# Editing a helical minibinder against FliS

The binder covered a broad, mostly helical surface of the flagellar secretion chaperone FliS from Paenibacillaceae, where aromatic and aliphatic patches lay among charged and polar side chains. All structures and outcomes here came from computation, and none was measured.

Target sequence: MNARPQDIYARTQVNTAHPGELTLMLYNGCLKFMKQAREHLENKNIEARNTNIKRALDIIEELQATLNMQYDISRNLFSLYAFIKDKLIEANMRMSKESIQIAYDMTEELRDTWAQALKQVKTQGAK

Starting binder, 91 residues: MSKNEVERAREGGTPFIQRNIKRLIELRKLSSSPERDAEIKRLEDIIRGFLPAGGEASPEAQRRKKRIYFKLLLGMTEEEIDEEERRLARQ

Predicted complex (target, then binder):
Amino acid sequence: MNARPQDIYARTQVNTAHPGELTLMLYNGCLKFMKQAREHLENKNIEARNTNIKRALDIIEELQATLNMQYDISRNLFSLYAFIKDKLIEANMRMSKESIQIAYDMTEELRDTWAQALKQVKTQGAK
Amino acid sequence: MSKNEVERAREGGTPFIQRNIKRLIELRKLSSSPERDAEIKRLEDIIRGFLPAGGEASPEAQRRKKRIYFKLLLGMTEEEIDEEERRLARQ
């Protein structure tokens, strides 16, 4: 059975992404799931909230697991990811909008910092 | 209290990279000199080191990141992801 056209386009985008861009795409996906979880918490849709928190957790766990621990900054990132995961778990266990917001804000800052770092490297080395 | 917790969690990571990026941007505005060019190189190395910290140079790390993106953001099954990997490997 043939894949739908939008699936082919999206798969190609992932397969051709620069490695740093793939990480950025994962941060964006994680933020999307956190935003959806926050909305479902407000709508008291427990199942949808839990599903989106788990998806966000899975992304953060993968980012943490793929860190190259040879770099000093990786220890800081590891701890940062652990803290974000703790807030997502807390949000799930205690139905806490504050915990989701903390996780979101910290992930957004990390995403923005990653994007700026990538831009500075690409700008300098593009040609 | 939550703010204090957040600040402790951020310590030594994102703010450090942000400061180095800001300094790099400022230095690039100045006229070239051996001292400026050396500092730019040093800052670029620090910022460039941030990206590999995420495992960008590891083929296995990149494979894992692609797989989880396919699964969670594109809704692909493990079988569909395996087939996609096999298709690319034949090129």

Binder helices 1 to 3 lay across the FliS face bearing F83, T113 and W114. Helix 4 ran past target L22, L26 and F33, and helix 5 met target R11 and N15. Each round edited the incumbent, the best design up to that point.

## Round 1: F50L and A61H

In binder helix 3, F50 sat among target I73, L77, T113, W114 and A117, while A61 in helix 4 touched target T66. With both edits, predicted binding came out about equal to the incumbent's, so the starting design stayed. L50 kept only W114, and H61 added a hydrogen bond to the T66 backbone. A loss and a gain may have cancelled, or neither mattered much.

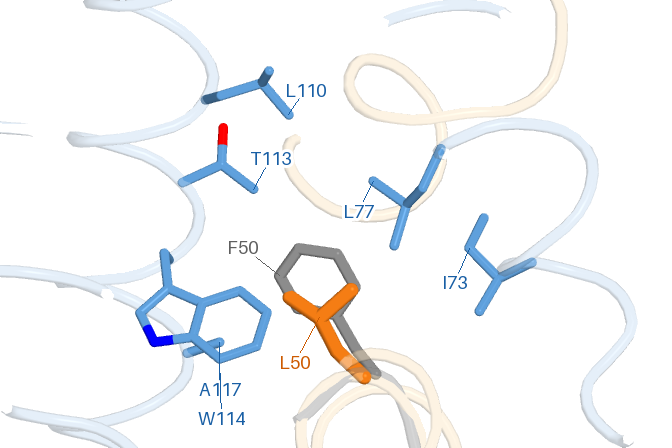
F50L beside target I73, L77 and W114, with the old side chain gray, the new one orange and target residues blue. Here and below, any dashes link polar atoms that lie close in one sampled model; the discussion ignores those that don't recur across predictions.

## Round 2: R28Q

R28, in binder helix 2, hydrogen-bonded to target Q120. Following the edit, the binder was expected to hold FliS about as tightly as the incumbent did. Q28 only grazed Q120, suggesting that the bond had been worth little.

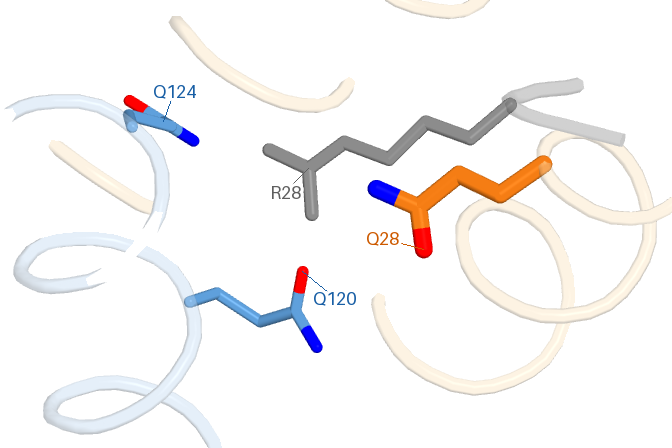
R28Q near target Q120 and Q124.

## Round 3: F70N

F70, in binder helix 4, rested against target R11 and V14. The computed verdict on binding was no real change. N70 scarcely reached V14, while binder T14 gained contacts with target E109 and L110. The aromatic ring appeared dispensable.

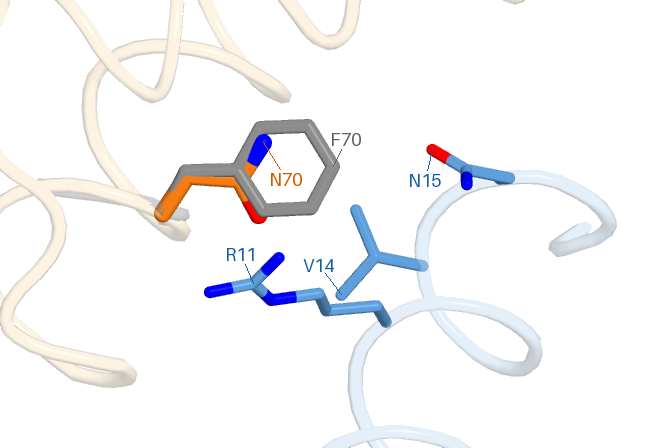
F70N with target R11, V14 and N15.

## Round 4: I25E and L88K

Binder I25 in helix 2 leaned on target Q120, and L88 in helix 5 on target N15. Taken together, the edits left predicted binding unaffected. E25 hydrogen-bonded to Q120 and K88 still lay against N15. These polar partners seemed to accept charged neighbours as readily as greasy ones.

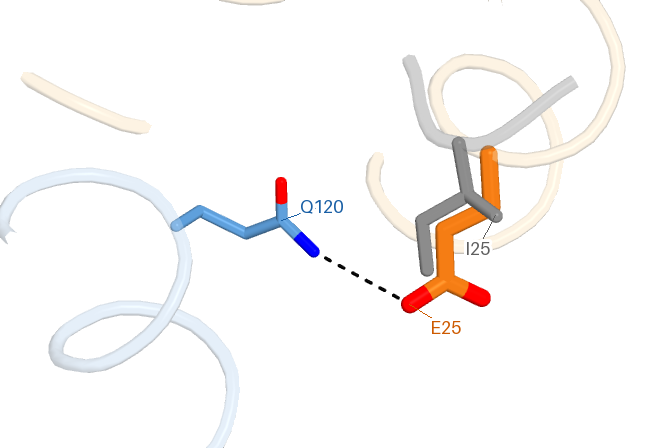
I25E beside target Q120.

## Round 5: I21R and R28M

Along binder helix 2, I21 touched target Q116 and A117, and R28 bonded to target Q120. Modelled affinity was maintained. R21 merely brushed Q116, M28 found no lasting partner, and contacts shifted around helix 1. This stretch of helix 2 probably contributed little.

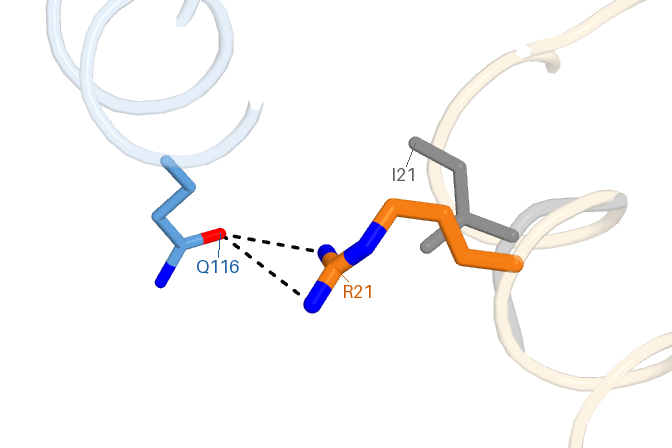
I21R near target Q116, with the old binder laid onto the new pose.

## Round 6: L72V

L72, in binder helix 4, nestled against target F33, R55 and I59. The variant's predicted affinity was similar to the incumbent's. Valine reached the same residues, so a shorter hydrophobic side chain apparently sufficed.

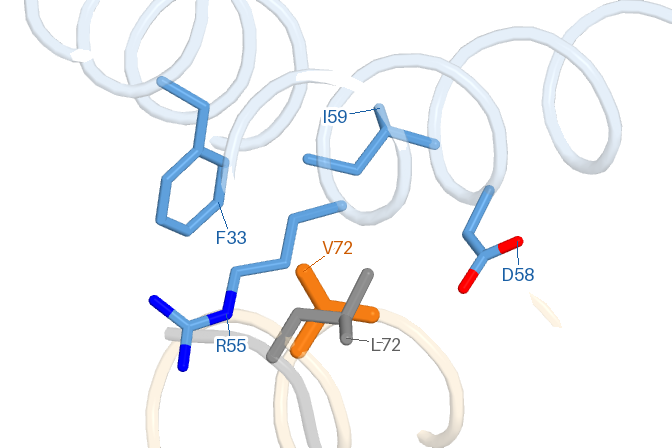
L72V among target F33, R55, D58 and I59.

## Round 7: L24F and L51V

Binder L24 in helix 2 hardly reached target Q120, whereas L51 in helix 3 lay on target W114, A117, L118 and V121. With this pair, computed binding came out level with the incumbent's. F24 settled against Q120, and V51 lost L118 but kept the rest, which may have been enough.

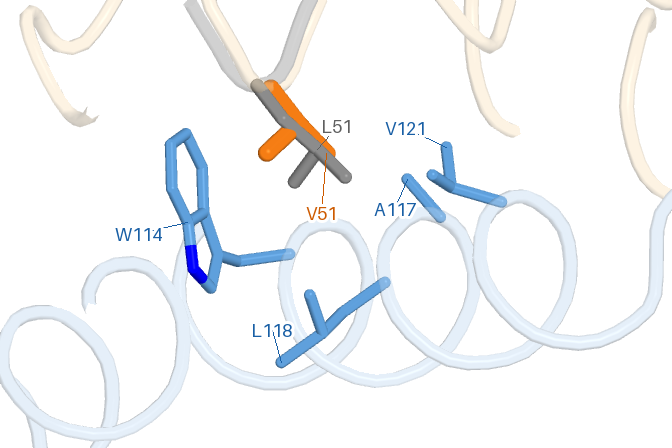
L51V against target W114, A117, L118 and V121.

## Round 8: L51F

The same binder leucine, on the target patch around W114 and L118, next became phenylalanine. This binder was predicted to bind about as tightly as the incumbent. F51 kept all of leucine's partners, so the patch seemed to accommodate extra bulk without rewarding it.

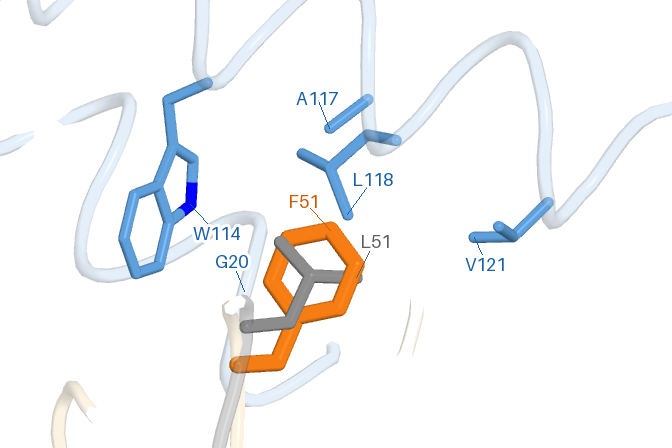
L51F with target G20, W114, A117, L118 and V121.

## Round 9: E56G

E56, in the binder loop after helix 3, touched target P19, G20 and W114 and hydrogen-bonded to target T23. The verdict was that predicted binding held steady. Glycine retained only a glancing contact with P19, while binder Q62 gained a bond to the target A17 backbone. The glutamate appeared less important than its contacts implied.

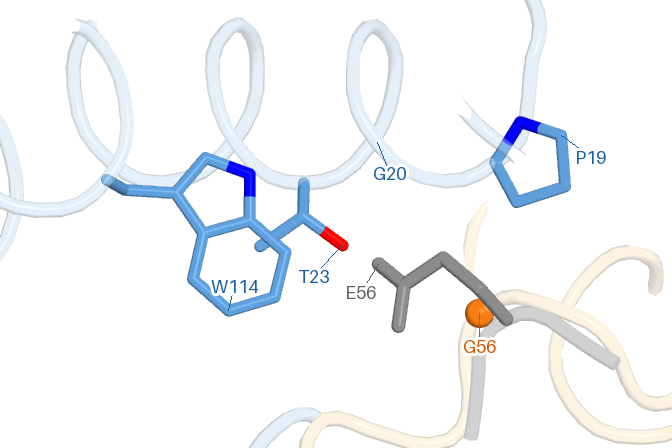
E56G near target P19, G20, T23 and W114.

## Round 10: F16W and Q62Y

Binder F16 in helix 2 skimmed target I73, and Q62 in helix 4 rested on target P19. On balance, modelled binding was unaffected. W16 now pressed on I73, and Y62 kept P19 while reaching target L22 and bonding to the target A17 backbone. The contacts did not explain why this brought no gain.

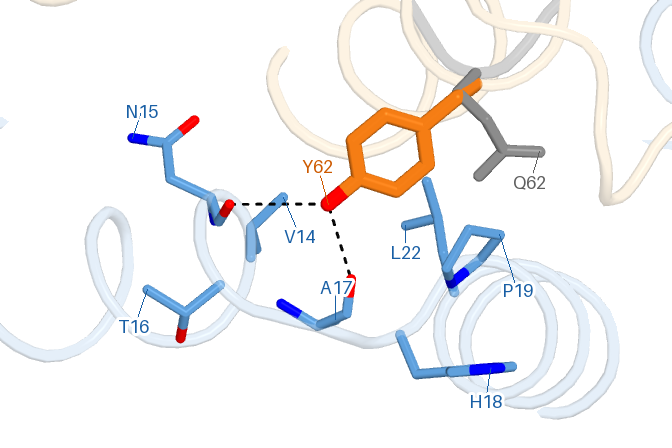
Q62Y beside target A17, H18, P19 and L22.

## Round 11: K65R and F70R

In binder helix 4, K65 lay along target L22 and L26 and hydrogen-bonded to target T23, while F70 covered target R11 and V14. Predicted affinity improved, and this design became the incumbent.

R65 kept lysine's partners, reached target L63 and added a hydrogen bond to target T66. R70 gave up R11, stayed on V14 and bonded to target N15. Arginine can lay its aliphatic stem on a hydrophobic surface while its tip donates hydrogen bonds, which plausibly suited these mixed sites. Because the edits came together, neither could take the credit alone.

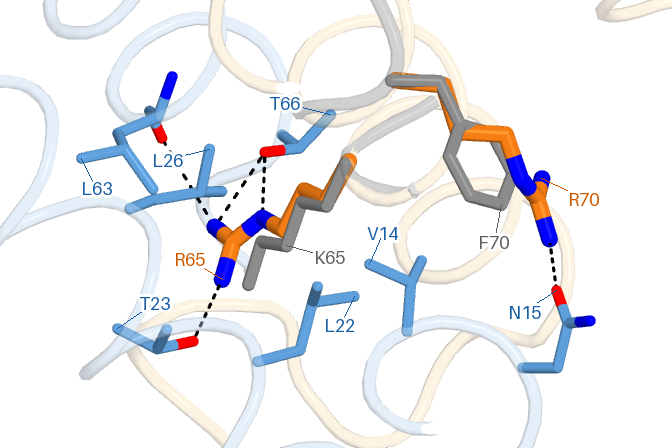
K65R and F70R with target V14, N15, L22, T23, L26, L63 and T66.

## Round 12: P52L

P52, in binder helix 3, sat against Y71 in a target loop. The variant's computed affinity was higher than the incumbent's, and L52 was carried forward with both arginines.

Leucine still lay on Y71, but binder F50 now reached target L110, and binder A53 settled against target S74. Replacing proline restores a backbone amide and frees the local geometry, so the helix may have seated better.

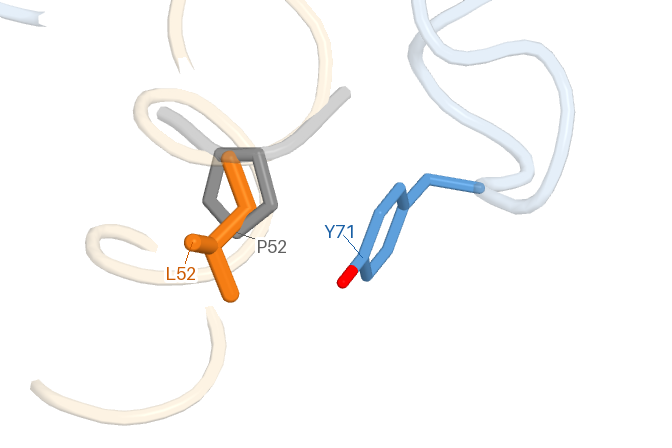
P52L beside target Y71.

## Round 13: T14L and F50K

T14, in binder helix 2, hydrogen-bonded to target E109 and touched target L110. Binder F50 filled the site formed by target I73, L77, L110, T113, W114 and A117. With these edits, predicted binding came out far weaker than the incumbent's, and both were dropped.

L14 lay on L110 and T113 without the E109 bond, and K50 kept only a faint touch on I73. Placing a charge at a hydrophobic site was the likeliest cause, since leucine at 50 had been tolerated in round 1, though T14L may have contributed.

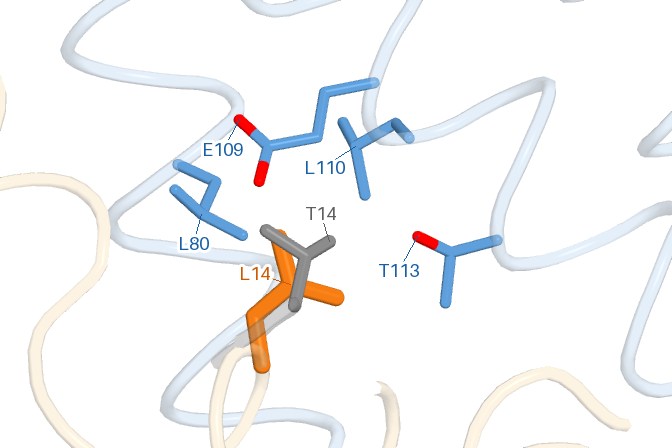
T14L among target L80, E109, L110 and T113.

## Round 14: I21S and L72W

Binder I21 contacted target Q116 and A117, and binder L72 met target F33, R55 and I59. After both edits, the binder was expected to bind about as tightly as the incumbent. S21 kept only Q116, while W72 traded I59 for a hydrogen bond to target D58. Both positions again looked permissive.

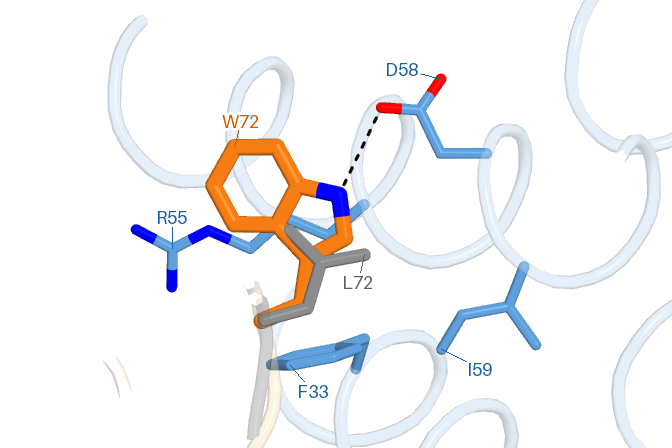
L72W with target F33, R55, D58 and I59.

## Round 15: G55M

G55, at the end of binder helix 3, made only slight contact with target P19, T23 and W114. The computed verdict was unchanged binding. Methionine spread over target P19, G20, W114 and T123, but binder Q62 lost P19, so the new packing may partly have replaced the old.

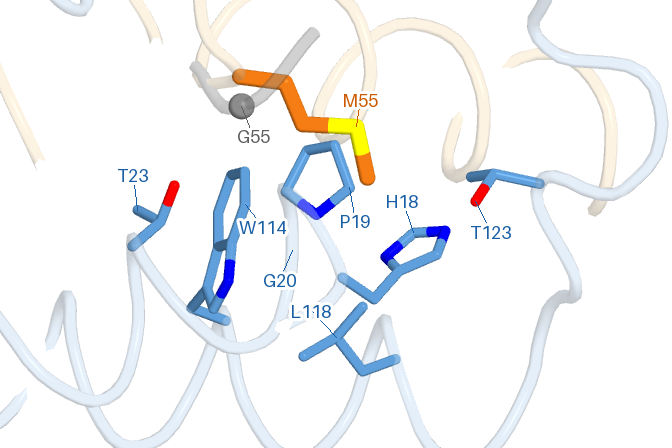
G55M near target P19, G20, T23, W114 and T123.

## Round 16: I47L and L72M

I47, in binder helix 3, lay on target A117 and V121, and binder L72 on target F33, R55 and I59. The net result was no appreciable change in predicted binding. L47 lost A117, while M72 kept its site and added target D58. These conservative swaps probably preserved most of the packing.

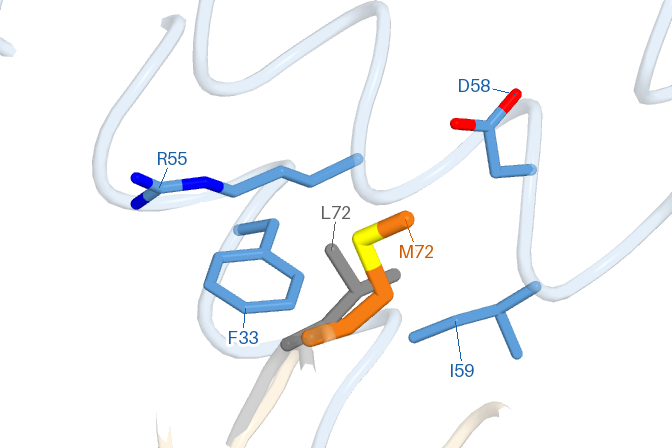
L72M against target F33, R55, D58 and I59.

## Round 17: A61F

Binder A61 touched target T66. With phenylalanine there, modelled affinity was maintained. The ring found no partner beyond T66, suggesting that there was no pocket to fill. Elsewhere, binder E84 lost its salt bridge to target R11, and binder R87 no longer sat near that like charge.

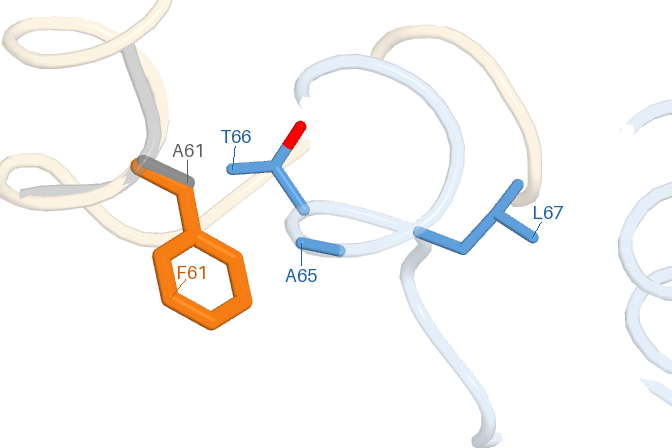
A61F beside target A65, T66 and L67.

## Round 18: L51V and R65M

Binder L51 rested on target W114, A117 and L118. Binder R65 lay along target L22, L26 and L63 and bonded to target T23 and T66. The variant's predicted affinity was similar, and the incumbent stayed. V51 kept its partners, but M65 retained only L22 and L26. This suggested that the R65 hydrogen bonds were not essential, and cautioned against attributing round 11 to them.

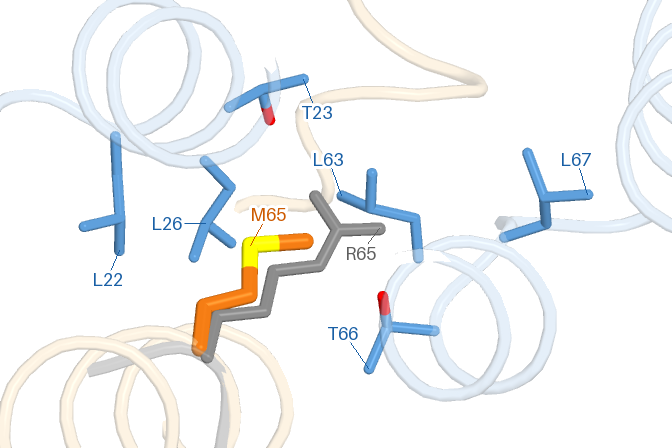
R65M with target L22, T23, L26, L63 and T66.

## The final design: P52L, K65R and F70R

The best design was the one from round 12. Its interface was modelled with confidence, and its predicted binding was far better than that of the starting design.

Final sequence: MSKNEVERAREGGTPFIQRNIKRLIELRKLSSSPERDAEIKRLEDIIRGFLLAGGEASPEAQRRRKRIYRKLLLGMTEEEIDEEERRLARQ

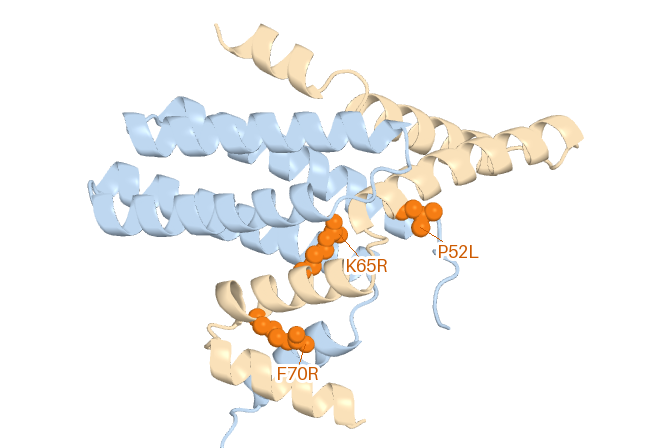
The whole final complex, with FliS pale blue, the binder pale orange and the side chains changed by P52L, K65R and F70R as orange spheres.

## What FliS wants from a binder

The predictions favored hydrophobic side chains on binder helix 3. Position 50 sat between target I73, L77, L110 and W114, where phenylalanine made the fullest contact and leucine was tolerated. Position 51 accepted leucine, valine or phenylalanine. At 52, beside target Y71, leucine was favored over proline, the only gain traced to a single edit.

On helix 4, the predictions favored arginines at 65 and 70, introduced as a pair. At 65, a long side chain over target L22 and L26 may have been enough, while R70 could both cover target V14 and bond to target N15. Position 72 took hydrophobic residues of varied size against target F33. Binder Y69, L73 and L74 also lay in the interface, as did salt bridges from binder E5, R10 and R64 to target K87, E109 and E62, but none of these was tested.

Extra bulk at binder positions 16, 24, 55, 61 and 62 brought no predicted benefit, nor did reworking the contacts with target Q120. The clearest thing to avoid was T14L with F50K, most probably because of the charge it set against the hydrophobic site around target W114.